The target is the ribosome-associated translation inhibitor RaiA from Geothrix.

Target sequence: MNIQIRGIGIPPTEALAAHIERRIAFSLSRFSAQIERVVVRFSDLNGPRGGADKLCRVGFTVKGLGPDAVEARDADLYFAVDQAAEKAGRRVARMLEQAKA

Starting minibinder sequence: MKKIEIDLDKNPAIFLEEEIEGLDIYLYEDKKGEAVIVFQYAKDIKKLSPLKIYKSLKFKSKKEALKLLKKFAKLVEKYDIEKILKEIEKQ

Predicted complex (target, then binder):
Amino acid sequence: MNIQIRGIGIPPTEALAAHIERRIAFSLSRFSAQIERVVVRFSDLNGPRGGADKLCRVGFTVKGLGPDAVEARDADLYFAVDQAAEKAGRRVARMLEQAKA
Amino acid sequence: MKKIEIDLDKNPAIFLEEEIEGLDIYLYEDKKGEAVIVFQYAKDIKKLSPLKIYKSLKFKSKKEALKLLKKFAKLVEKYDIEKILKEIEKQ
């Protein structure tokens, strides 16, 4: 499963990239044969002033069904990643289930 | 501030960020074996504005889809995103 990580305005740290890879794998590895690519975008633009809005978007391309995405927001970027990865697993499962009908 | 990534063997095949706007262009094969190009656009990528399907095009052959995709690969390197969106609307 191909995972691409993109920071809006700032590259990911090694720790964040590793966390993203682990959480995406945990949530999506069972679908790896059906997923062509995962693109994770995150934003931490409130850094100097602090803030509640760390953002994570998980985009994925499902074979035969095309692209889709989910998003999560949290004061903690790691937690935003966790939530977005979980949502992505549920979304892919739903897409594949609906395609059987 | 303009970022472009082009890799016609991966998805998104064309990735464009310009200021706070984003455009992703995908090429995939649907269940009928037809090639599909999807254009996704976000007006404000910094506020987690969702990339929305701007337009989707079906082609009977991957060759025809790749021809259009290569056209957009050239356009994104030359023009701003507003002109790219107008060209998408002509499709």
């Amino acid at each position: 499963m191909n995972i691409q990580i993109r920071g809006i305005g700032i590259p990911p740290t090694e720790a964040l990239a590793a966390h993203i890879e682990r959480r995406i794998a945990f949530s999506l590895s069972r679908f790896s044969a059906q997923i062509e690519r995962v693109v994770v975008r995150f934003s931490d633009l409130n850094g100097p002033r602090g803030g509640a809005d760390k953002l994570c978007r998980v985009g994925f391309t499902v074979k035969g069904l095309g692209p889709d995405a989910v998003e999560a927001r949290d004061a903690d970027l790691y937690f935003a990643v966790d939530q977005a990865a979980e949502k992505a697993g549920r979304r892919v499962a739903r897409m594949l289930e609906q395609a059987k009908a | 501030m303009k970022k472009i990534e082009i890799d016609l063997d991966k998805n998104p095949a064309i990735f464009l960020e310009e200021e706070i706007e984003g455009l992703d262009i995908y090429l995939y094969e649907d269940k009928k074996g037809e090639a599909v190009i999807v254009f996704q656009y976000a007006k404000d990528i910094k506020k987690l504005s969702p990339l929305k399907i701007y337009k989707s095009l079906k082609f009977k052959s991957k060759k025809e889809a790749l021809k259009l995709l290569k056209k957009f690969a050239k356009l994104v390197e030359k023009y701003d995103i507003e002109k790219i969106l107008k060209e998408i609307e002509k499709q």

All structures here, and all verdicts on whether a swap helps or hurts binding, are computed rather than measured.

## Design 1: K46N

Problem: Binder K46 sits in a loop, and its contacts are unknown because the starting design cannot be placed reliably on RaiA. What does K46N, a swap to a shorter, neutral side chain, do?

Solution: It underperforms the starting design in silico and is dropped. Its placement is also uncertain, so no contact explains the result.

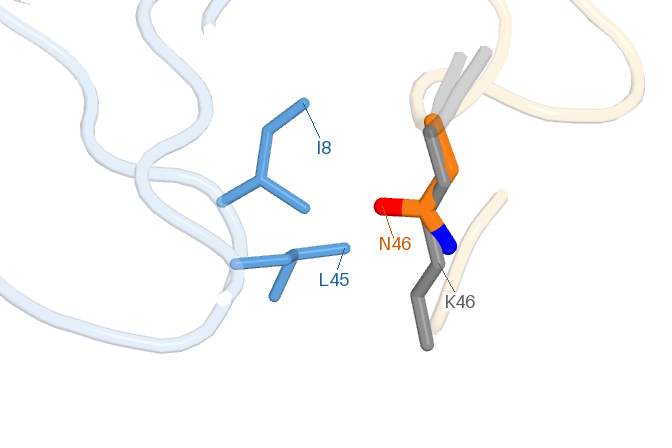
K46N near target I8 and L45, with the old side chain in gray, the new one in orange and target residues in blue. The close-ups each come from a single predicted structure, whose polar contacts are dashed; some don't hold up in repeat predictions, and the text doesn't count them.

## Design 2: D24N

Problem: D24, on the binder's third strand, has no established partner. What happens when D24N keeps its shape but removes its charge?

Solution: The design underperforms in silico, and its pose stays unresolved. Since the two side chains are so similar in size, the negative charge may matter.

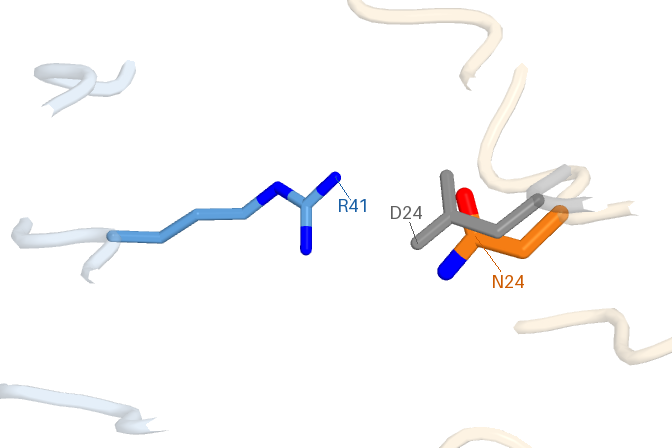
D24N with target R41.

## Design 3: L48H

Problem: Binder L48 is a loop residue with unknown contacts. How does L48H, which brings in a polar ring, compare?

Solution: In silico, histidine underperforms leucine. There is no dependable model of the complex to show why.

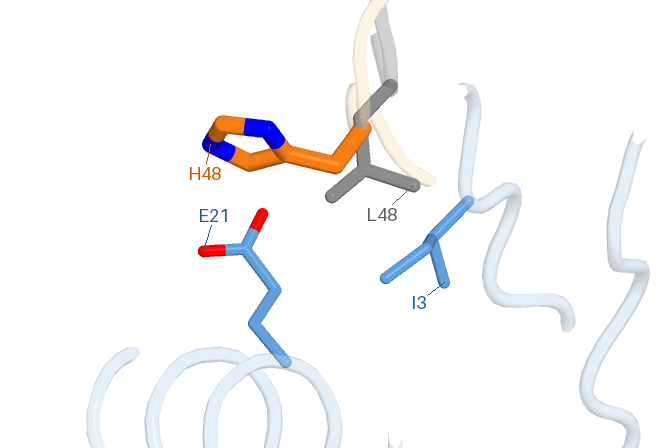
L48H with target I3 and E21, the old binder overlaid on the new pose.

## Design 4: I45G

Problem: What binder loop residue I45 touches is also unclear. Does removing its side chain with I45G help or hurt?

Solution: This swap underperforms in silico and leaves the pose in doubt. Glycine may loosen the loop, though that is only an inference from general chemistry.

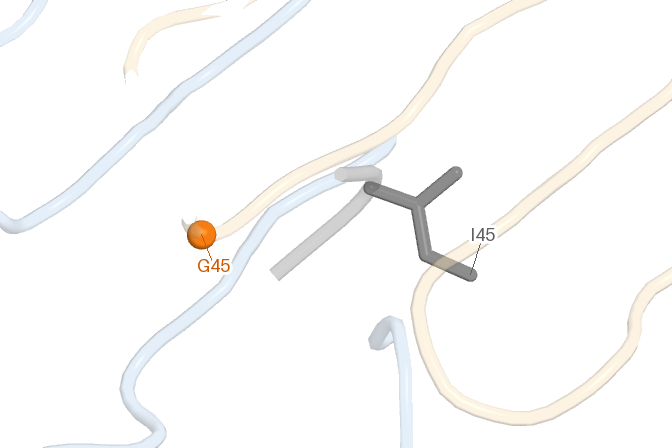
I45G, the old binder overlaid on the new pose, with no target residue near enough to draw.

## Design 5: Y28W

Problem: Y28 lies on the binder's third strand, with no contacts that can be trusted. How does the larger ring of Y28W fare?

Solution: Tryptophan underperforms in silico, and the binder still has no clear site. Either the added bulk or the lost hydroxyl could be responsible.

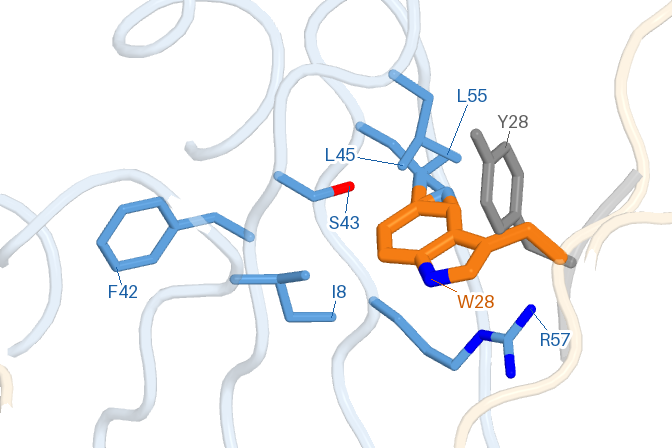
Y28W with target I8, F42, S43, L45, L55 and R57, the old binder overlaid on the new pose.

## Design 6: D24Q

Problem: At binder D24, whose partners are undetermined, D24Q substitutes a longer, neutral amide. What is the effect?

Solution: The starting design outperforms it in silico. No reliable contacts emerge, but glutamine, like asparagine, gives up the negative charge.

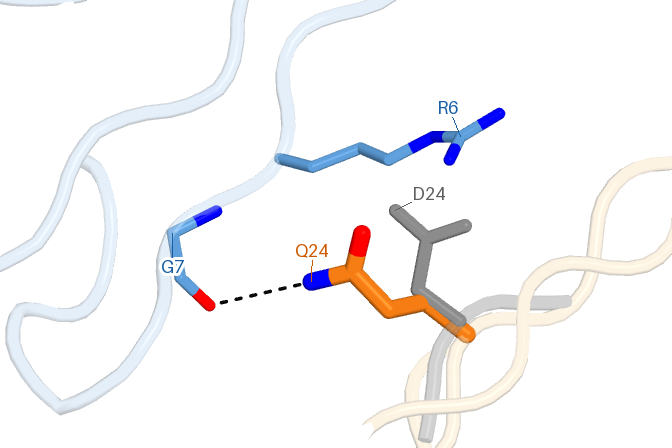
D24Q with target R6 and G7, the old binder superimposed on the new pose.

## Design 7: L48A

Problem: L48A trims the binder's loop leucine, which has no known partner, to a methyl group. How does a small side chain do here?

Solution: Alanine underperforms in silico. With the pose unsettled, lost contact with the target cannot be told apart from an effect on the loop itself.

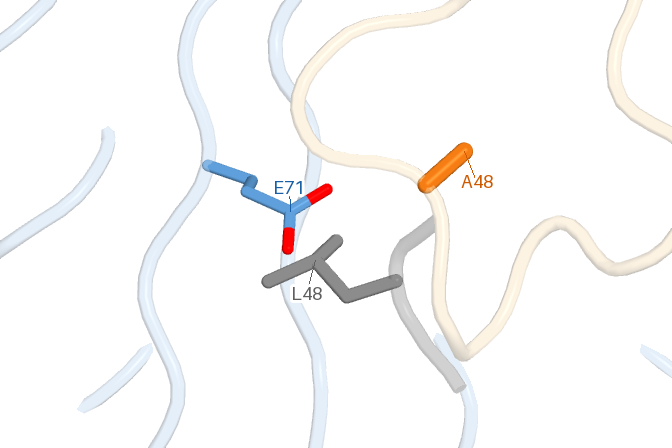
L48A with target E71, the old binder superimposed on the new pose.

## Design 8: D30A

Problem: Binder D30 belongs to the third strand, and its contacts are uncertain. What follows when D30A removes its carboxylate?

Solution: The result underperforms in silico. The complex remains too uncertain to offer an explanation.

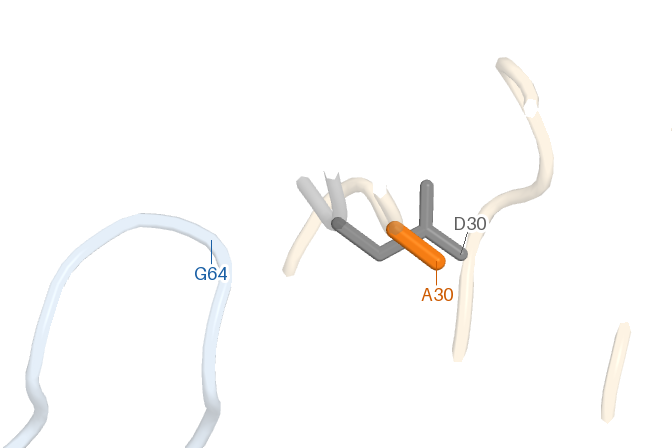
D30A with target G64.

## Design 9: D30T

Problem: D30T replaces the same binder aspartate, partners unknown, with threonine, a branched residue common in strands. How does it compare?

Solution: Threonine also underperforms in silico, again without a settled pose. Both swaps here remove an acid, so the charge may be useful.

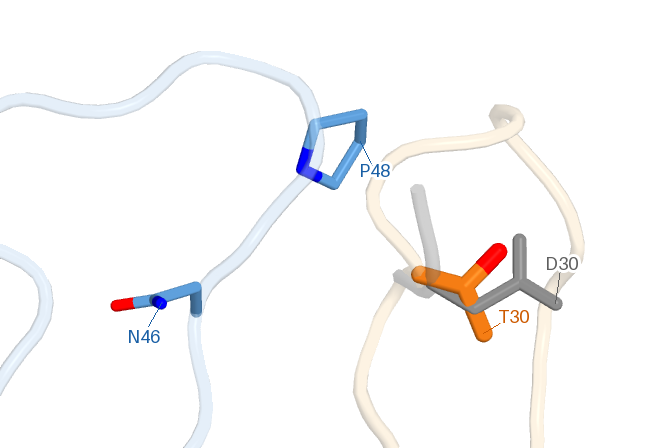
D30T with target N46 and P48, the old binder aligned to the new pose.

## Design 10: Y26E

Problem: Y26, on the binder's third strand, has no assignable contacts. What comes of Y26E, which trades its ring for an acid?

Solution: In silico, the swap underperforms. Losing a broad aromatic surface is a plausible cause, but no trustworthy pose confirms it.

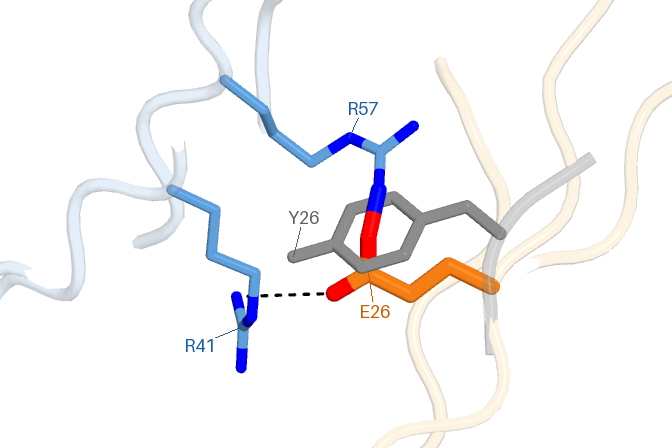
Y26E with target R41 and R57, the old binder aligned to the new pose.

## Design 11: P12D

Problem: Binder P12 sits in a loop, with unknown neighbors on the target. How does P12D, adding charge and backbone freedom, perform?

Solution: It underperforms in silico, and its position on RaiA is unresolved. Proline may help hold the loop in shape.

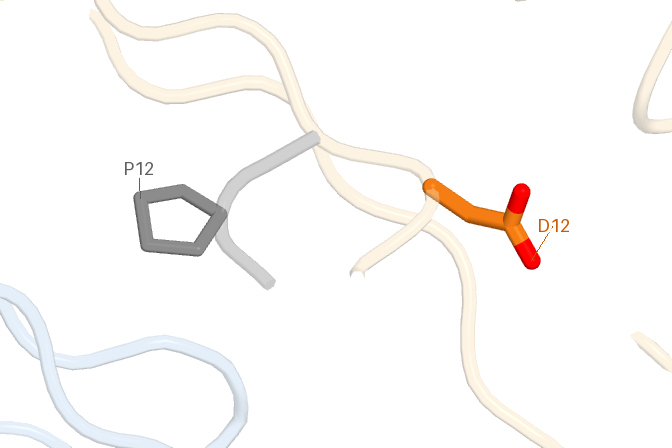
P12D, the old binder aligned to the new pose, with no target residue within drawing range.

## Design 12: L48Y

Problem: L48Y puts a large aromatic side chain in place of binder L48, whose contacts remain undefined. What does that do?

Solution: Leucine outperforms tyrosine in silico, and no credible pose appears. Taken with histidine and alanine, this suggests that a sizable aliphatic side chain suits the position.

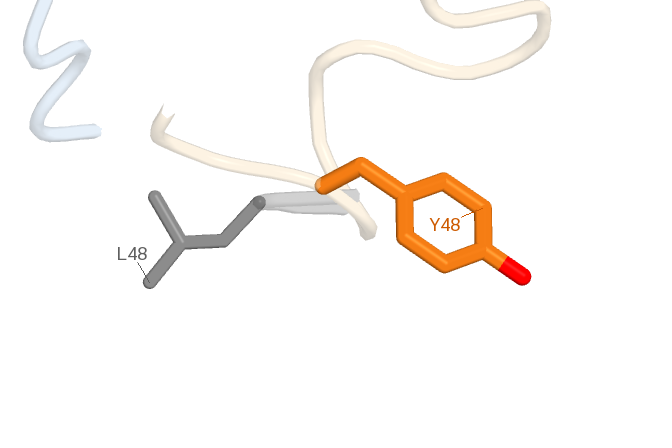
L48Y, the old binder overlaid on the new pose, with no target residue close enough to show.

## Design 13: D24W

Problem: Binder D24 still has no identified partner. How does D24W, exchanging a small acid for a bulky ring, fare?

Solution: This design underperforms in silico and cannot be placed reliably either. Every replacement for D24 removes its charge, which is the simplest shared explanation.

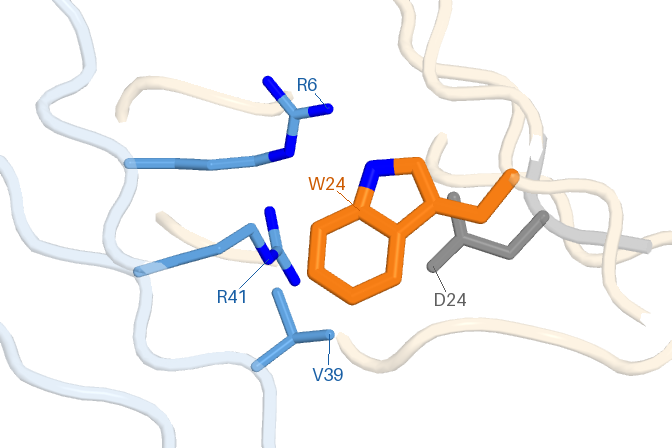
D24W with target R6, V39 and R41.

## Design 14: K10Y

Problem: Binder K10 is a loop residue with undetermined contacts. What happens when K10Y replaces its positive charge with an aromatic ring?

Solution: The swap underperforms in silico, for reasons the uncertain pose cannot reveal. The starting sequence remains the best design so far.

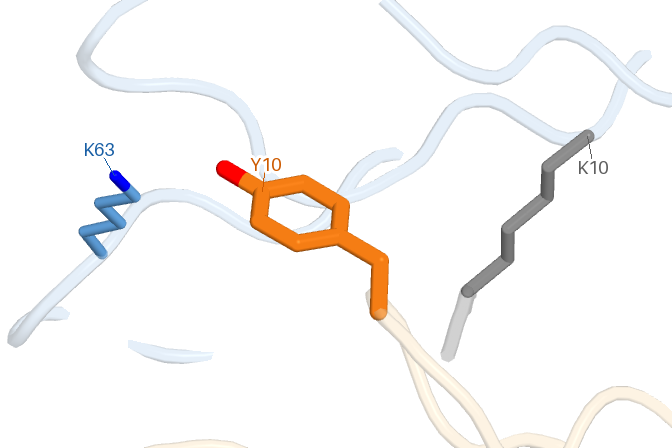
K10Y with target K63, the old binder superimposed on the new pose.

## Design 15: G22Q

Problem: Binder G22 lies on the third strand, with no known contacts. What does adding a polar side chain through G22Q do?

Solution: It outperforms the starting design in silico by a wide margin and becomes the best design so far. The binder now has a well-defined predicted pose, in which Q22 rests against target R41 and hydrogen-bonds to target R57.

Both arginines project from the target's strands. Glutamine has the reach to lie alongside one and an amide oxygen that can accept a hydrogen bond from the other, which probably helps anchor the binder. Replacing a flexible glycine may also steady the binder's own strand.

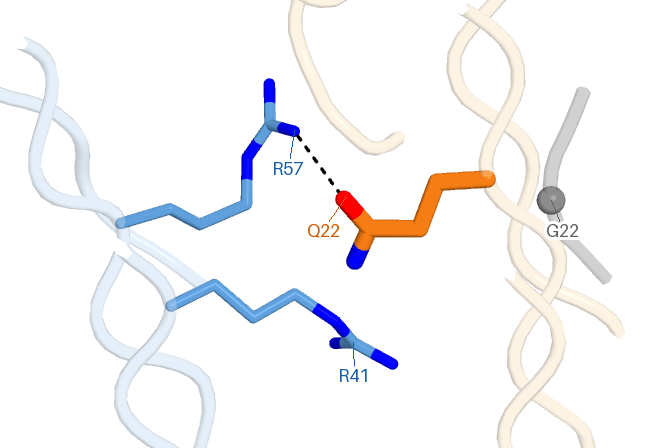
G22Q with target R41 and R57.

## Design 16: E17D

Problem: With G22Q in place, E17 on the binder's second strand forms salt bridges with target R6 and R41 and also lies against R41. How does E17D, one methylene shorter, compare?

Solution: Aspartate outperforms glutamate in silico, so the swap is carried forward. D17 keeps the salt bridges and the close contact with R41, and now touches target I8 too. Elsewhere, binder I45 loses contact with target I8, and binder L48 with target L55.

The shorter acid may fit more snugly beside the arginines while still balancing their charge. Because the loop contacts shift as well, the gain may not be purely local.

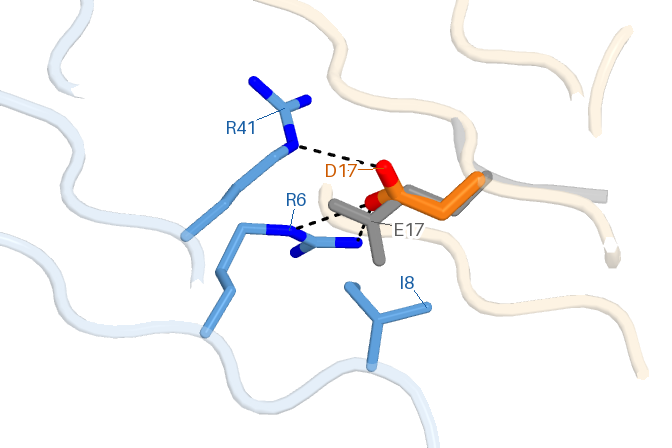
E17D with target R6, I8 and R41.

## Design 17: Y28I

Problem: In the best design so far, binder Y28 lies along target G64, L65, G66 and P67. What is the effect of Y28I, which substitutes a branched, strand-friendly hydrophobic residue?

Solution: The design underperforms heavily in silico, and Y28 stays. The binder no longer has a dependable pose, so no contacts can be assigned to I28.

A flat ring probably suits this stretch of the target, where glycines leave the backbone accessible and proline offers a nonpolar face. Tryptophan also underperforms in silico in the starting design, so tyrosine's particular size or hydroxyl may matter along with its ring.

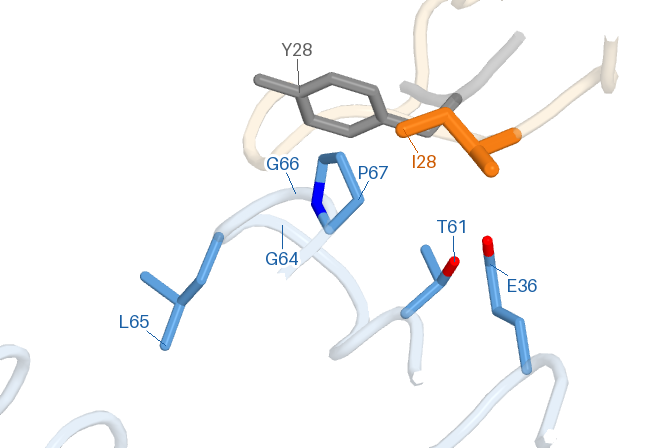
Y28I with target E36, T61, G64, L65, G66 and P67.

## Design 18: E5S

Problem: E5, on the binder's first strand, hydrogen-bonds to target Q4 and forms a salt bridge with target R6. How does E5S, with its small, neutral hydroxyl side chain, perform?

Solution: In silico it outperforms the best design so far, and the swap is kept. S5 retains the hydrogen bond to Q4 but gives up the salt bridge.

The contacts alone do not explain the gain. Target R6 is already paired with binder D17, so another acid may add little, while serine may reach Q4 with less side-chain motion to freeze.

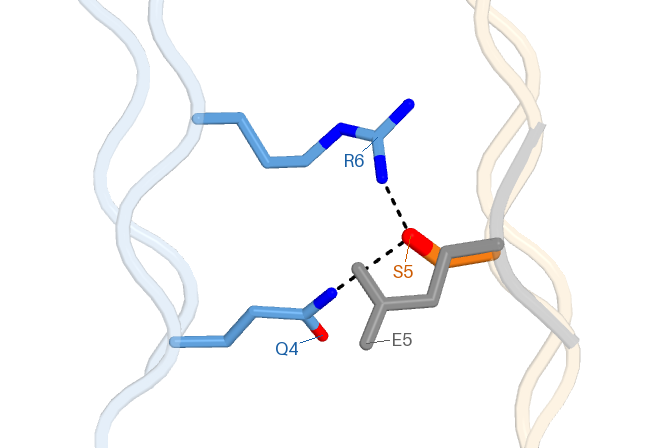
E5S with target Q4 and R6.

## The best design overall

The final design carries G22Q, E17D and E5S. It far outperforms the start in silico, and its interface is predicted with confidence.

Final sequence: MKKISIDLDKNPAIFLDEEIEQLDIYLYEDKKGEAVIVFQYAKDIKKLSPLKIYKSLKFKSKKEALKLLKKFAKLVEKYDIEKILKEIEKQ

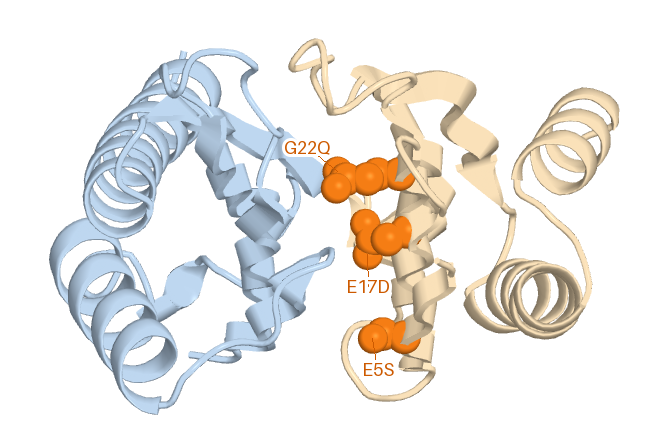
The whole final complex, with the target in pale blue, the binder in pale orange and the side chains that differ from the start as orange spheres.

## What RaiA wants from a binder

The predictions favor acids and hydrogen-bonding groups facing the target's arginine-rich strands. Binder D17 pairs with target R6 and R41, binder D24 with R41, and binder D7 with R37. Glutamine at binder position 22, reaching target R41 and R57, brings the largest predicted gain. Fit seems to count alongside charge, since aspartate is preferred to glutamate at position 17, and serine to glutamate at position 5, opposite target Q4.

The modelled interface also rests on aromatic rings. Binder Y28 covers target G64 through P67, binder Y26 meets target T61 and P67, and binder F15 lies across target Q4, R6, R37 and V39. Binder V38 and Q40 also touch target P67, while binder E29 and K31 form backbone hydrogen bonds with target G64. From a binder loop, L48 leans on target R73, and L51 on target R57 and A69. Of these binder positions, only 26, 28 and 48 are tested by swaps.

Above all, the predictions argue against trading Y28 for isoleucine. They also disfavor neutralizing D24 or D30, enlarging Y28, turning Y26 into glutamate, and the loop swaps tried at K10, P12, I45, K46 and L48, although those comparisons come from designs with uncertain poses. They favor keeping short acids and a glutamine at the target's arginines, and tyrosines against its glycine and proline stretch.